# A nanobody against a Microbulbifer STAS/SEC14 domain-containing protein

A loop tyrosine, offering a broad aromatic face, is the landmark of this site on a STAS/SEC14 domain-containing protein from Microbulbifer. Nothing here is measured: structures and binding effects alike are computed predictions.

Target sequence: MSFQIRYDSQNRVVRMLLYGEATYANRVEAVRQLVAKYGHLQPLRVFADVRRVSKMSMTLEEQQRYGVYLGQIPALYGARVAILNRAELNTTAVMRNKARDGGLVLHSFLTERAAMKWLTSAAEVPS

Starting nanobody: EVQLVESGGGVVQPGGSLRLSCVASRISISSYVMAWYRQTPGNQRDWLATINLLGLPNYADSVKGRFTVSRDNAKNTVYLQMNSLRPEDTALYYCRDLNGDYWGQGTLVTVSS

This is the structural model for those sequences.
């Protein structure tokens, strides 16, 4: 499991590419490194490309725990996280519900254009 | 329209304290992550502190231990308690709704001897 993190300074967006097998442990590690490198960029706007993740190895319970974990991270208070999925892998709703207690908004997208528009826009996400 | 109004700025000597207030109207802050920023001439606004929906804070390293953010949802108000003030804390201070794109007009803090 690998990930790459870079900063897109023109858009003020942290870009993450994730690939391989996604587990609870390696998702937590990716977030720890994101926060260590870029947690000072408030508010965080994160573009996470998961189209190259080949296997999702998280139970529903682990997805809930991951959402709770995200909502407890101070650097993610008020963050927007756009997840770029393939059409058939659009399954982030459980994590969204648990992350909202910290004020983190997590939303899935099918295109990079839509994700970047939402990350750089001032508009609130409809609920 | 949503309004955020900062107050409590003024002139203070090094080592002194001030408490800033940010009163919101047309939104209930209980649903929003709120933050404080400051700006010096010719520079971008710098993030200082954030407070989430549950009242838990996050601070920039430059102010950690000296500044305390808090919220009073019943008064629709966010506070910034600033202690051990230094000349480099001189700036225009803004509150912000991090979930939306709403800023206050700012309150000036001057730290000088």
């Amino acid at each position: 499991m690998s990930f790459q993190i870079r900063y897109d300074s023109q858009n003020r967006v942290v870009r993450m590419l994730l690939y391989g097998e996604a587990t609870y442990a390696n998702r937590v590690e990716a977030v720890r490194q994101l926060v260590a490198k870029y947690g000072h960029l408030q508010p965080l706007r994160v573009f996470a490309d998961v189209r190259r993740v080949s296997k999702m190895s998280m139970t529903l319970e682990e997805q809930q725990r991951y959402g709770v974990y995200l909502g407890q991270i101070p650097a993610l208070y008020g963050a927007r996280v756009a997840i770029l999925n393939r059409a058939e892998l659009n399954t982030t709703a459980v994590m969204r519900n648990k992350a909202r207690d910290g004020g983190l908004v997590l939303h899935s997208f099918l295109t990079e254009r839509a994700a970047m528009k939402w990350l750089t826009s001032a508009a609130e996400v409809p609920s | 329209e949503v309004q955020l109004v900062e107050s409590g700025g003024g002139v203070v000597q090094p080592g002194g304290s001030l408490r800033l207030s940010c009163v919101a109207s047309r939104i209930s802050i209980s649903s929003y992550v709120m933050a404080w920023y400051r700006q010096t001439p010719g520079n971008q606004r710098d993030w200082l502190a954030t407070i989430n929906l549950l009242g838990l804070p996050n601070y920039a390293d430059s102010v950690k231990g000296r500044f305390t953010v808090s919220r009073d949802n019943a008064k629709n108000t966010v506070y910034l308690q600033m202690n051990s003030l230094r000349p480099e804390d001189t700036a225009l201070y803004y509150c912000r709704d991090l979930n939306g794109d709403y800023w206050g007009q700012g309150t000036l803090v001057t730290v000088s001897s």

Numbering runs sequentially along each chain and follows no antibody scheme. At the start, binder V33 in CDR1 and T50, N52 and L56 in CDR2 gather around that tyrosine, target Y77. Binder N58 meets target P74, framework residues Y37 and W47 meet target Q42, and L98 in CDR3 rests on target P43. Each variant edits the binder and is compared with the best design so far.

## CDR2 and the surface around target Y77

Variant 1 makes L54->A and P57->T in CDR2, and the predicted effect is strongly negative. Beforehand, binder L54 grazes target D101, and P57 grazes target P74 and Y77. The variant cannot be placed reliably on the target, which such light contacts do little to explain.

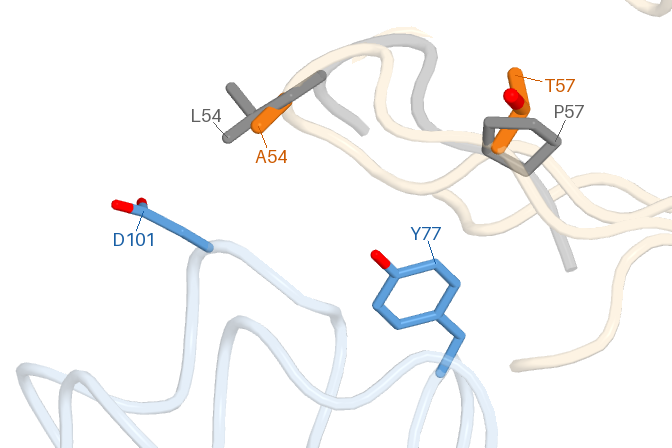
L54->A and P57->T near target Y77 and D101, with old side chains gray, new ones orange and target residues blue. Here and below, any dashes link polar atoms that lie close in one sampled model; only those that persist from model to model count as bonds in the text.

Variant 2 pairs N58->I in CDR2 with D101->S in CDR3, for a strongly negative predicted effect. Binder N58 lies against target P74 and hydrogen-bonds to its backbone, while binder D101 just reaches target A122. No dependable complex emerges. Isoleucine cannot supply that hydrogen bond, though either edit could be responsible.

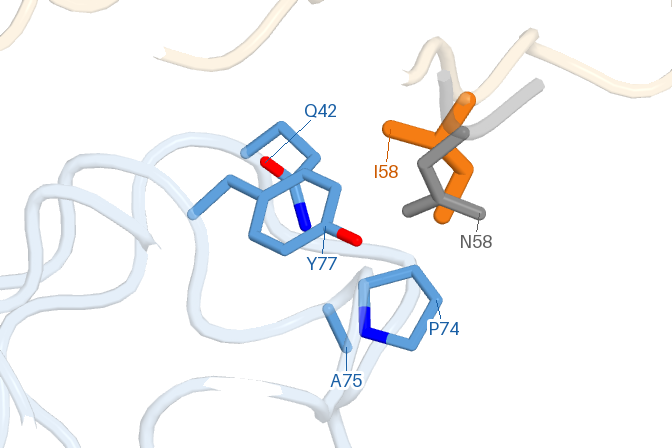
N58->I beside target Q42, P74, A75 and Y77.

With Y32->H in CDR1 and N52->V in CDR2, variant 3 has a sharply negative predicted effect. Binder Y32 has no lasting target contact, whereas N52 leans on target Y77. A branched, nonpolar valine may fit poorly there, but the new placement is too uncertain to tell.

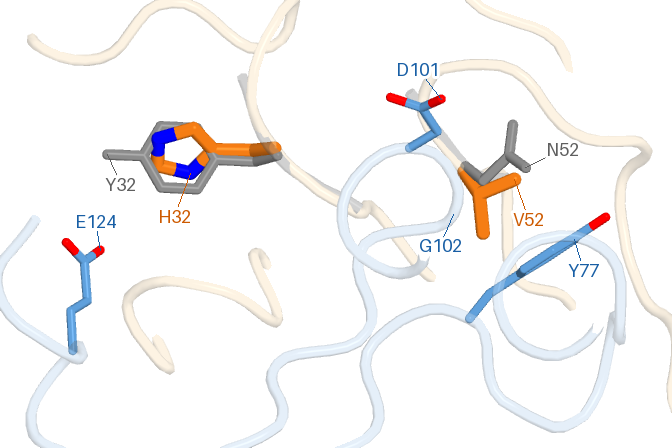
Y32->H and N52->V laid onto the earlier pose, with target Y77, D101, G102 and E124.

Variant 4 makes L54->R and P57->T, and the predicted effect is positive. Like their predecessors, R54 only brushes target D101 and T57 only brushes target P74 and Y77. Elsewhere, binder R96 comes near the likewise positive target R45. Variant 1 shares T57, so arginine is favored over alanine at 54, perhaps through attraction to the acidic target D101. Both edits carry forward.

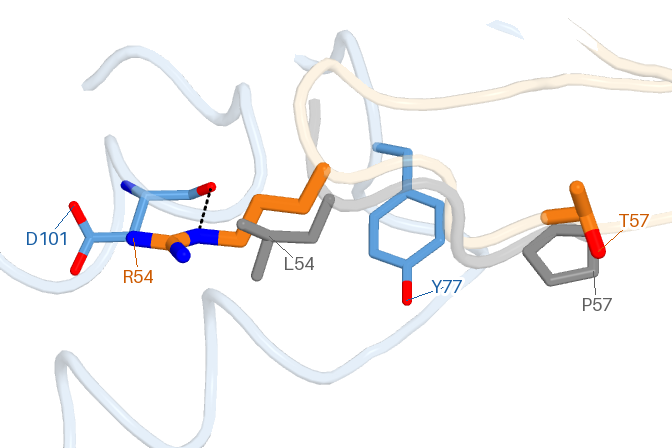
L54->R and P57->T near target Y77 and D101.

## CDR3 and its neighbors around target P43 and G78

The predicted effect of variant 5, R96->F and L98->I in CDR3, is negative. Binder R96 rests on target P43, which F96 hardly reaches. I98 keeps leucine's contacts with target P43 and G78 and its backbone hydrogen bond to target R45. Removing the like-charge pairing and gaining a salt bridge from binder D101 to target R80 apparently do not compensate for the changed fit.

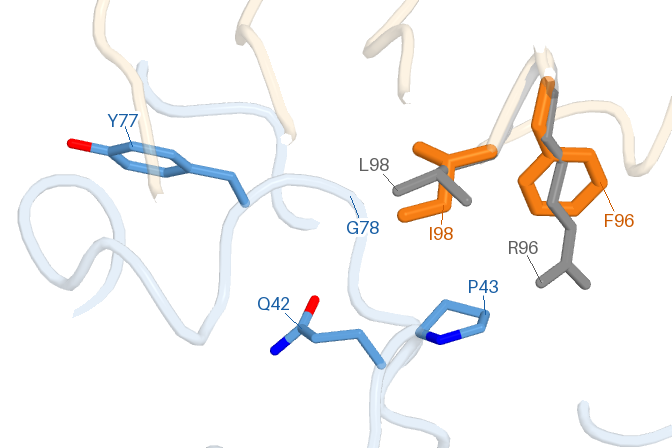
R96->F and L98->I with target Q42, P43, Y77 and G78.

Variant 6 combines V33->R and L98->V, with a strongly negative predicted effect. Binder V33 nestles against target Y77, G78 and G103, and L98 also covers target G78. The variant has no trustworthy placement. Arginine may be too long for this close approach, and valine may reach less well than leucine.

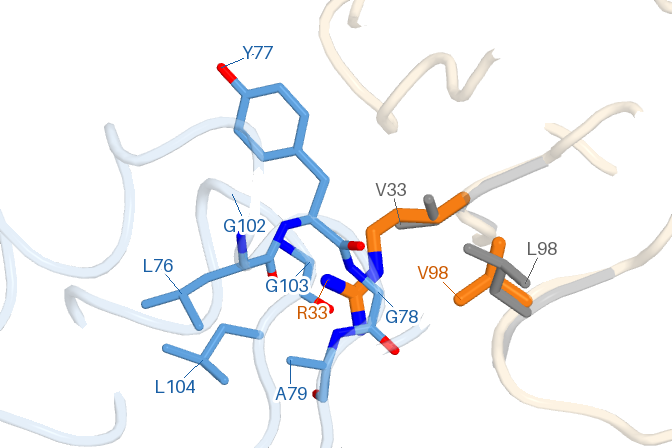
V33->R and L98->V laid onto the earlier pose, around target Y77, G78 and G103.

For variant 7, N52->T and G100->M, the predicted effect is about neutral. T52 keeps the contact with target Y77 and adds target G102. In CDR3, M100 lies against target E124, whereas glycine skimmed target A122. Binder V33 loses its contact with target Y77, possibly offsetting these gains, and neither edit is kept.

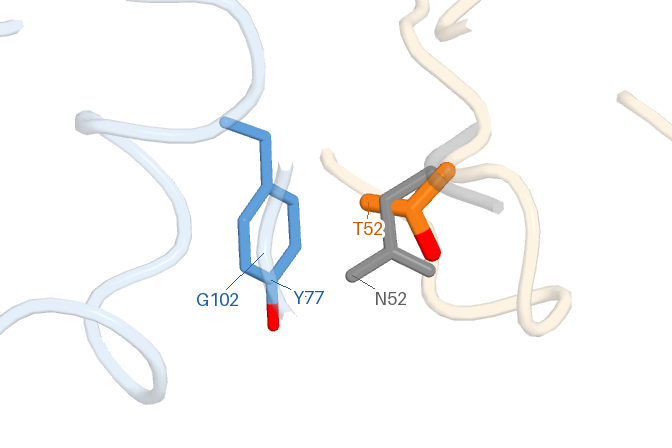
N52->T beside target Y77 and G102.

Variant 8 introduces R96->T and L98->Q, and its predicted effect is strongly negative. Both original side chains lie on target P43, and their replacements yield no reliable complex. Changing them together may remove too much support from that patch.

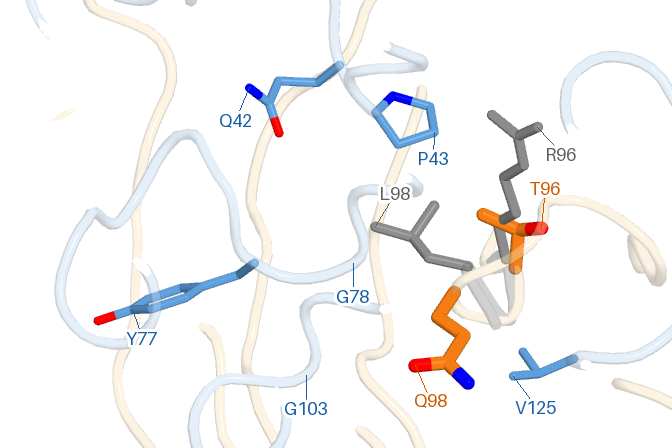
R96->T and L98->Q laid onto the earlier pose, around target Q42, P43, Y77 and G78.

## The CDR2 and CDR3 edges

R54->V and T57->Q give variant 9 a strongly negative predicted effect. The old residues touch the target only lightly, and the new ones cannot be located with confidence. Losing the positive charge near target D101 is a plausible cause, but the edit at 57 may contribute.

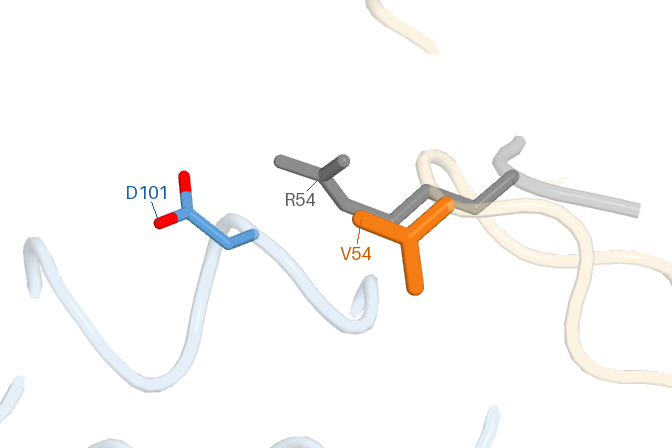
R54->V near target D101.

In variant 10, N58->L and D101->F, the predicted effect is heavily negative. L58 still meets target P74, and F101 extends aspartate's contact with target A122 to T120 and S121. These contacts do not explain the result, and they show that covering more surface need not improve a design.

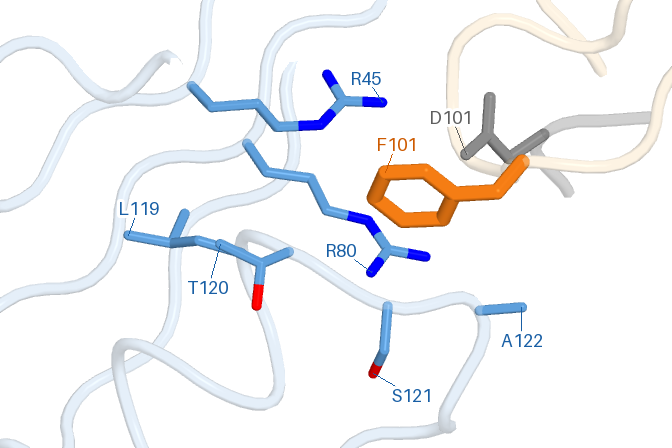
Binder D101->F with target R45, R80, T120, S121 and A122.

Variant 11 makes L56->V and N99->L, for a strongly negative predicted effect. Binder L56 sits against target Y77, and the backbone of N99 hydrogen-bonds to target R80. The edited binder finds no convincing position. Valine may fall short of the ring, or leucine may suit the polar surroundings of 99 poorly.

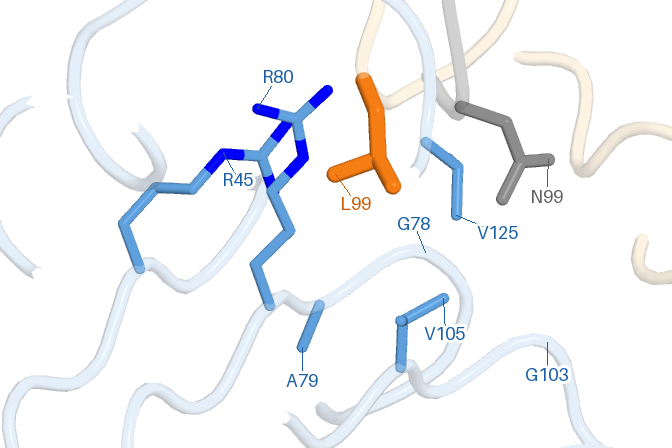
N99->L laid onto the earlier pose, around target R45, G78, R80, G103 and V105.

Variant 12 joins N58->Y to N99->L, and the predicted effect is again strongly negative. Without a dependable placement, neither the old contact with target P74 nor the bond to target R80 can be confirmed. Suspicion falls on the shared L99, although it is never tested alone.

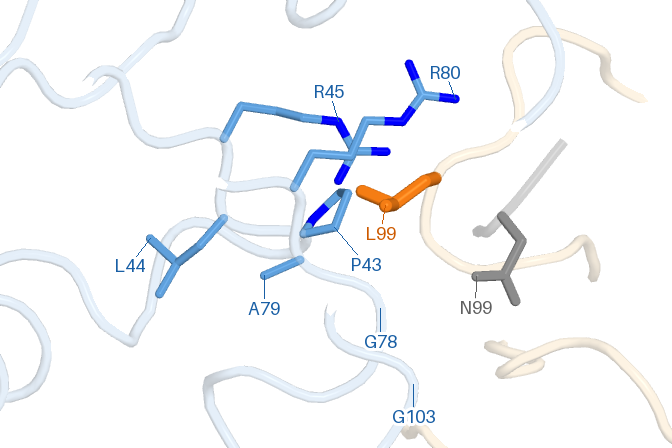
N99->L laid onto the earlier pose, around target P43, R45, G78 and R80.

## The surface from target Q42 to Y77

The predicted effect of T50->S with L98->I, variant 13, is strongly negative. S50 gives up threonine's faint contacts with target Q42 and Y77. I98 stays on target P43 and G78 but loses the backbone bond to target R45. Binder N99 trades its bond to target R80 for one to the backbone of target G78, V33 leaves target G103, and R96 moves away from target R45. Conservative edits thus seem able to shift the wider interface.

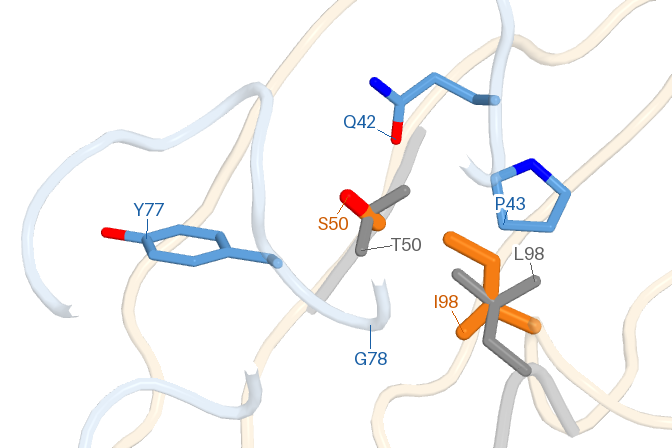
T50->S and L98->I with target Q42, P43, Y77 and G78.

Variant 14 makes L98->Y and D101->K, with a sharply negative predicted effect. A bulky ring replaces the leucine on target P43 and G78, and the binder's charge beside target A122 is reversed. Crowding or repulsion from the site's arginines could explain why no reliable complex appears.

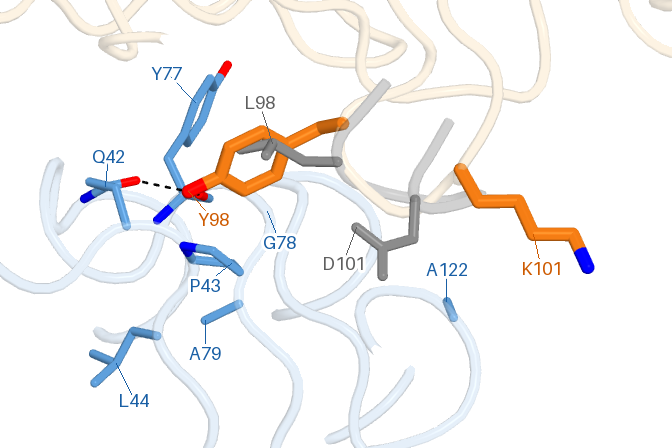
L98->Y and D101->K around target Q42, P43, G78 and A122.

For R96->M and L98->Y, variant 15, the predicted effect is also strongly negative. The original pair rests on target P43, while the new pair has no well-defined placement. Both Y98 variants fit the idea that tyrosine is too large here, though neither isolates it.

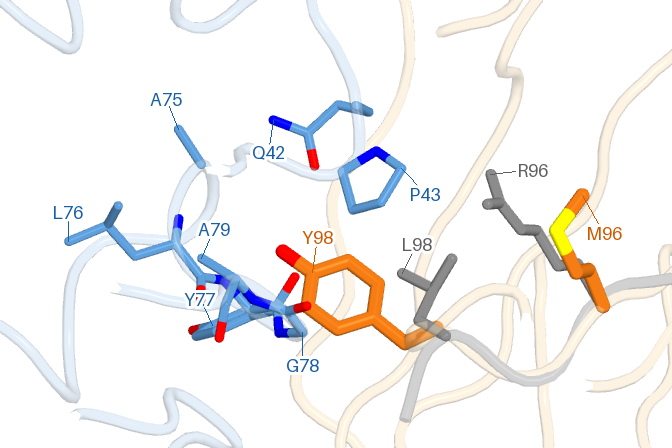
R96->M and L98->Y laid onto the earlier pose, around target Q42, P43, Y77 and G78.

Variant 16 makes R54->K and L98->Q, with a positive predicted effect. K54 preserves the charge and the light contact with target D101. Q98 retains leucine's contacts with target P43, G78 and R45, and its amide adds a hydrogen bond to target Q42. Binder N99 also settles against target G78 and bonds to its backbone. These bonds plausibly help, but Q98 also appears in variant 8, so any benefit seems to depend on its companions. Both edits carry forward.

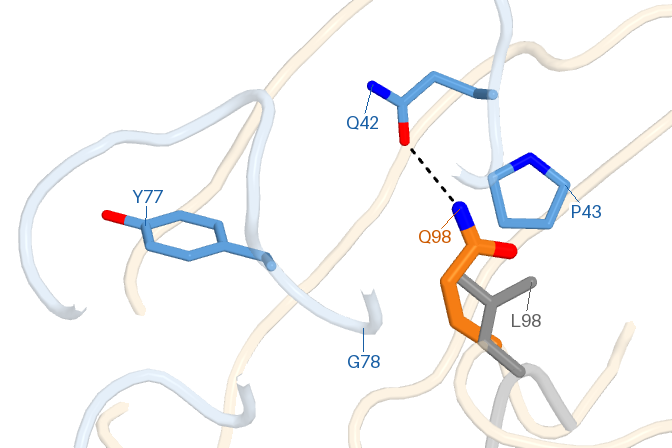
L98->Q with target Q42, P43, Y77 and G78.

Variant 17 pairs N52->L with R96->G, and the predicted effect is strongly negative. Beforehand, binder N52 touches target Y77 and R96 sits near target R45; afterward the placement is unresolved. Leucine may crowd the tyrosine, or glycine may loosen CDR3.

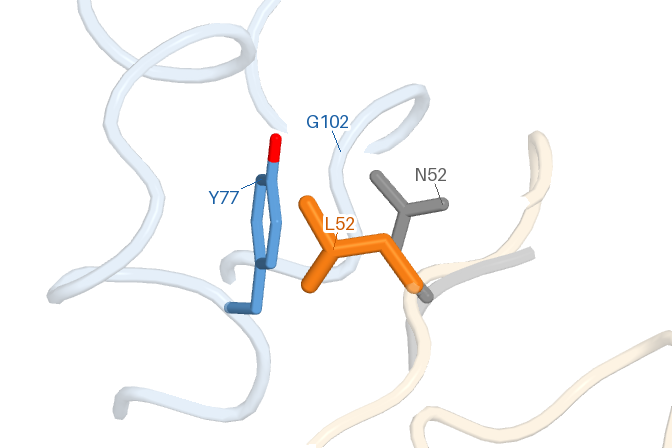
N52->L laid onto the earlier pose, beside target Y77 and G102.

## The whole interface

The best design overall is variant 16, carrying L54->K, P57->T and L98->Q relative to the start. Their combined predicted effect is strongly positive, and the modelled interface is moderately confident.

Final sequence: EVQLVESGGGVVQPGGSLRLSCVASRISISSYVMAWYRQTPGNQRDWLATINLKGLTNYADSVKGRFTVSRDNAKNTVYLQMNSLRPEDTALYYCRDQNGDYWGQGTLVTVSS

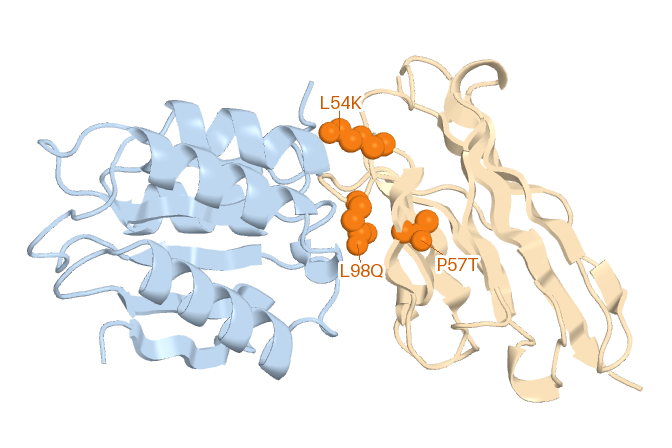
The final complex, with the target pale blue, the binder pale orange and side chains that differ from the start as orange spheres.

The predictions favor a close fit around target Y77, made by compact V33, hydrophobic L56 and a small polar residue at 52, with N58 bonding to the backbone of target P74. In CDR3 they favor amides. Q98 bonds to target Q42, which framework W47 also touches, while N99 bonds through its backbone to target R45 and R80 and through its side chain to the backbones of target G78 and G103. At binder position 54, a long, positively charged side chain is preferred near target D101.

Binder R96 is worth keeping despite its like-charged neighbor, as is binder D101, since every variant replacing either has a negative predicted effect. The predictions also discourage arginine at 33, hydrophobic replacements for the asparagines at 52, 58 and 99, and tyrosine or beta-branched residues at 98. Because all edits come in pairs, these single-position preferences remain inferences.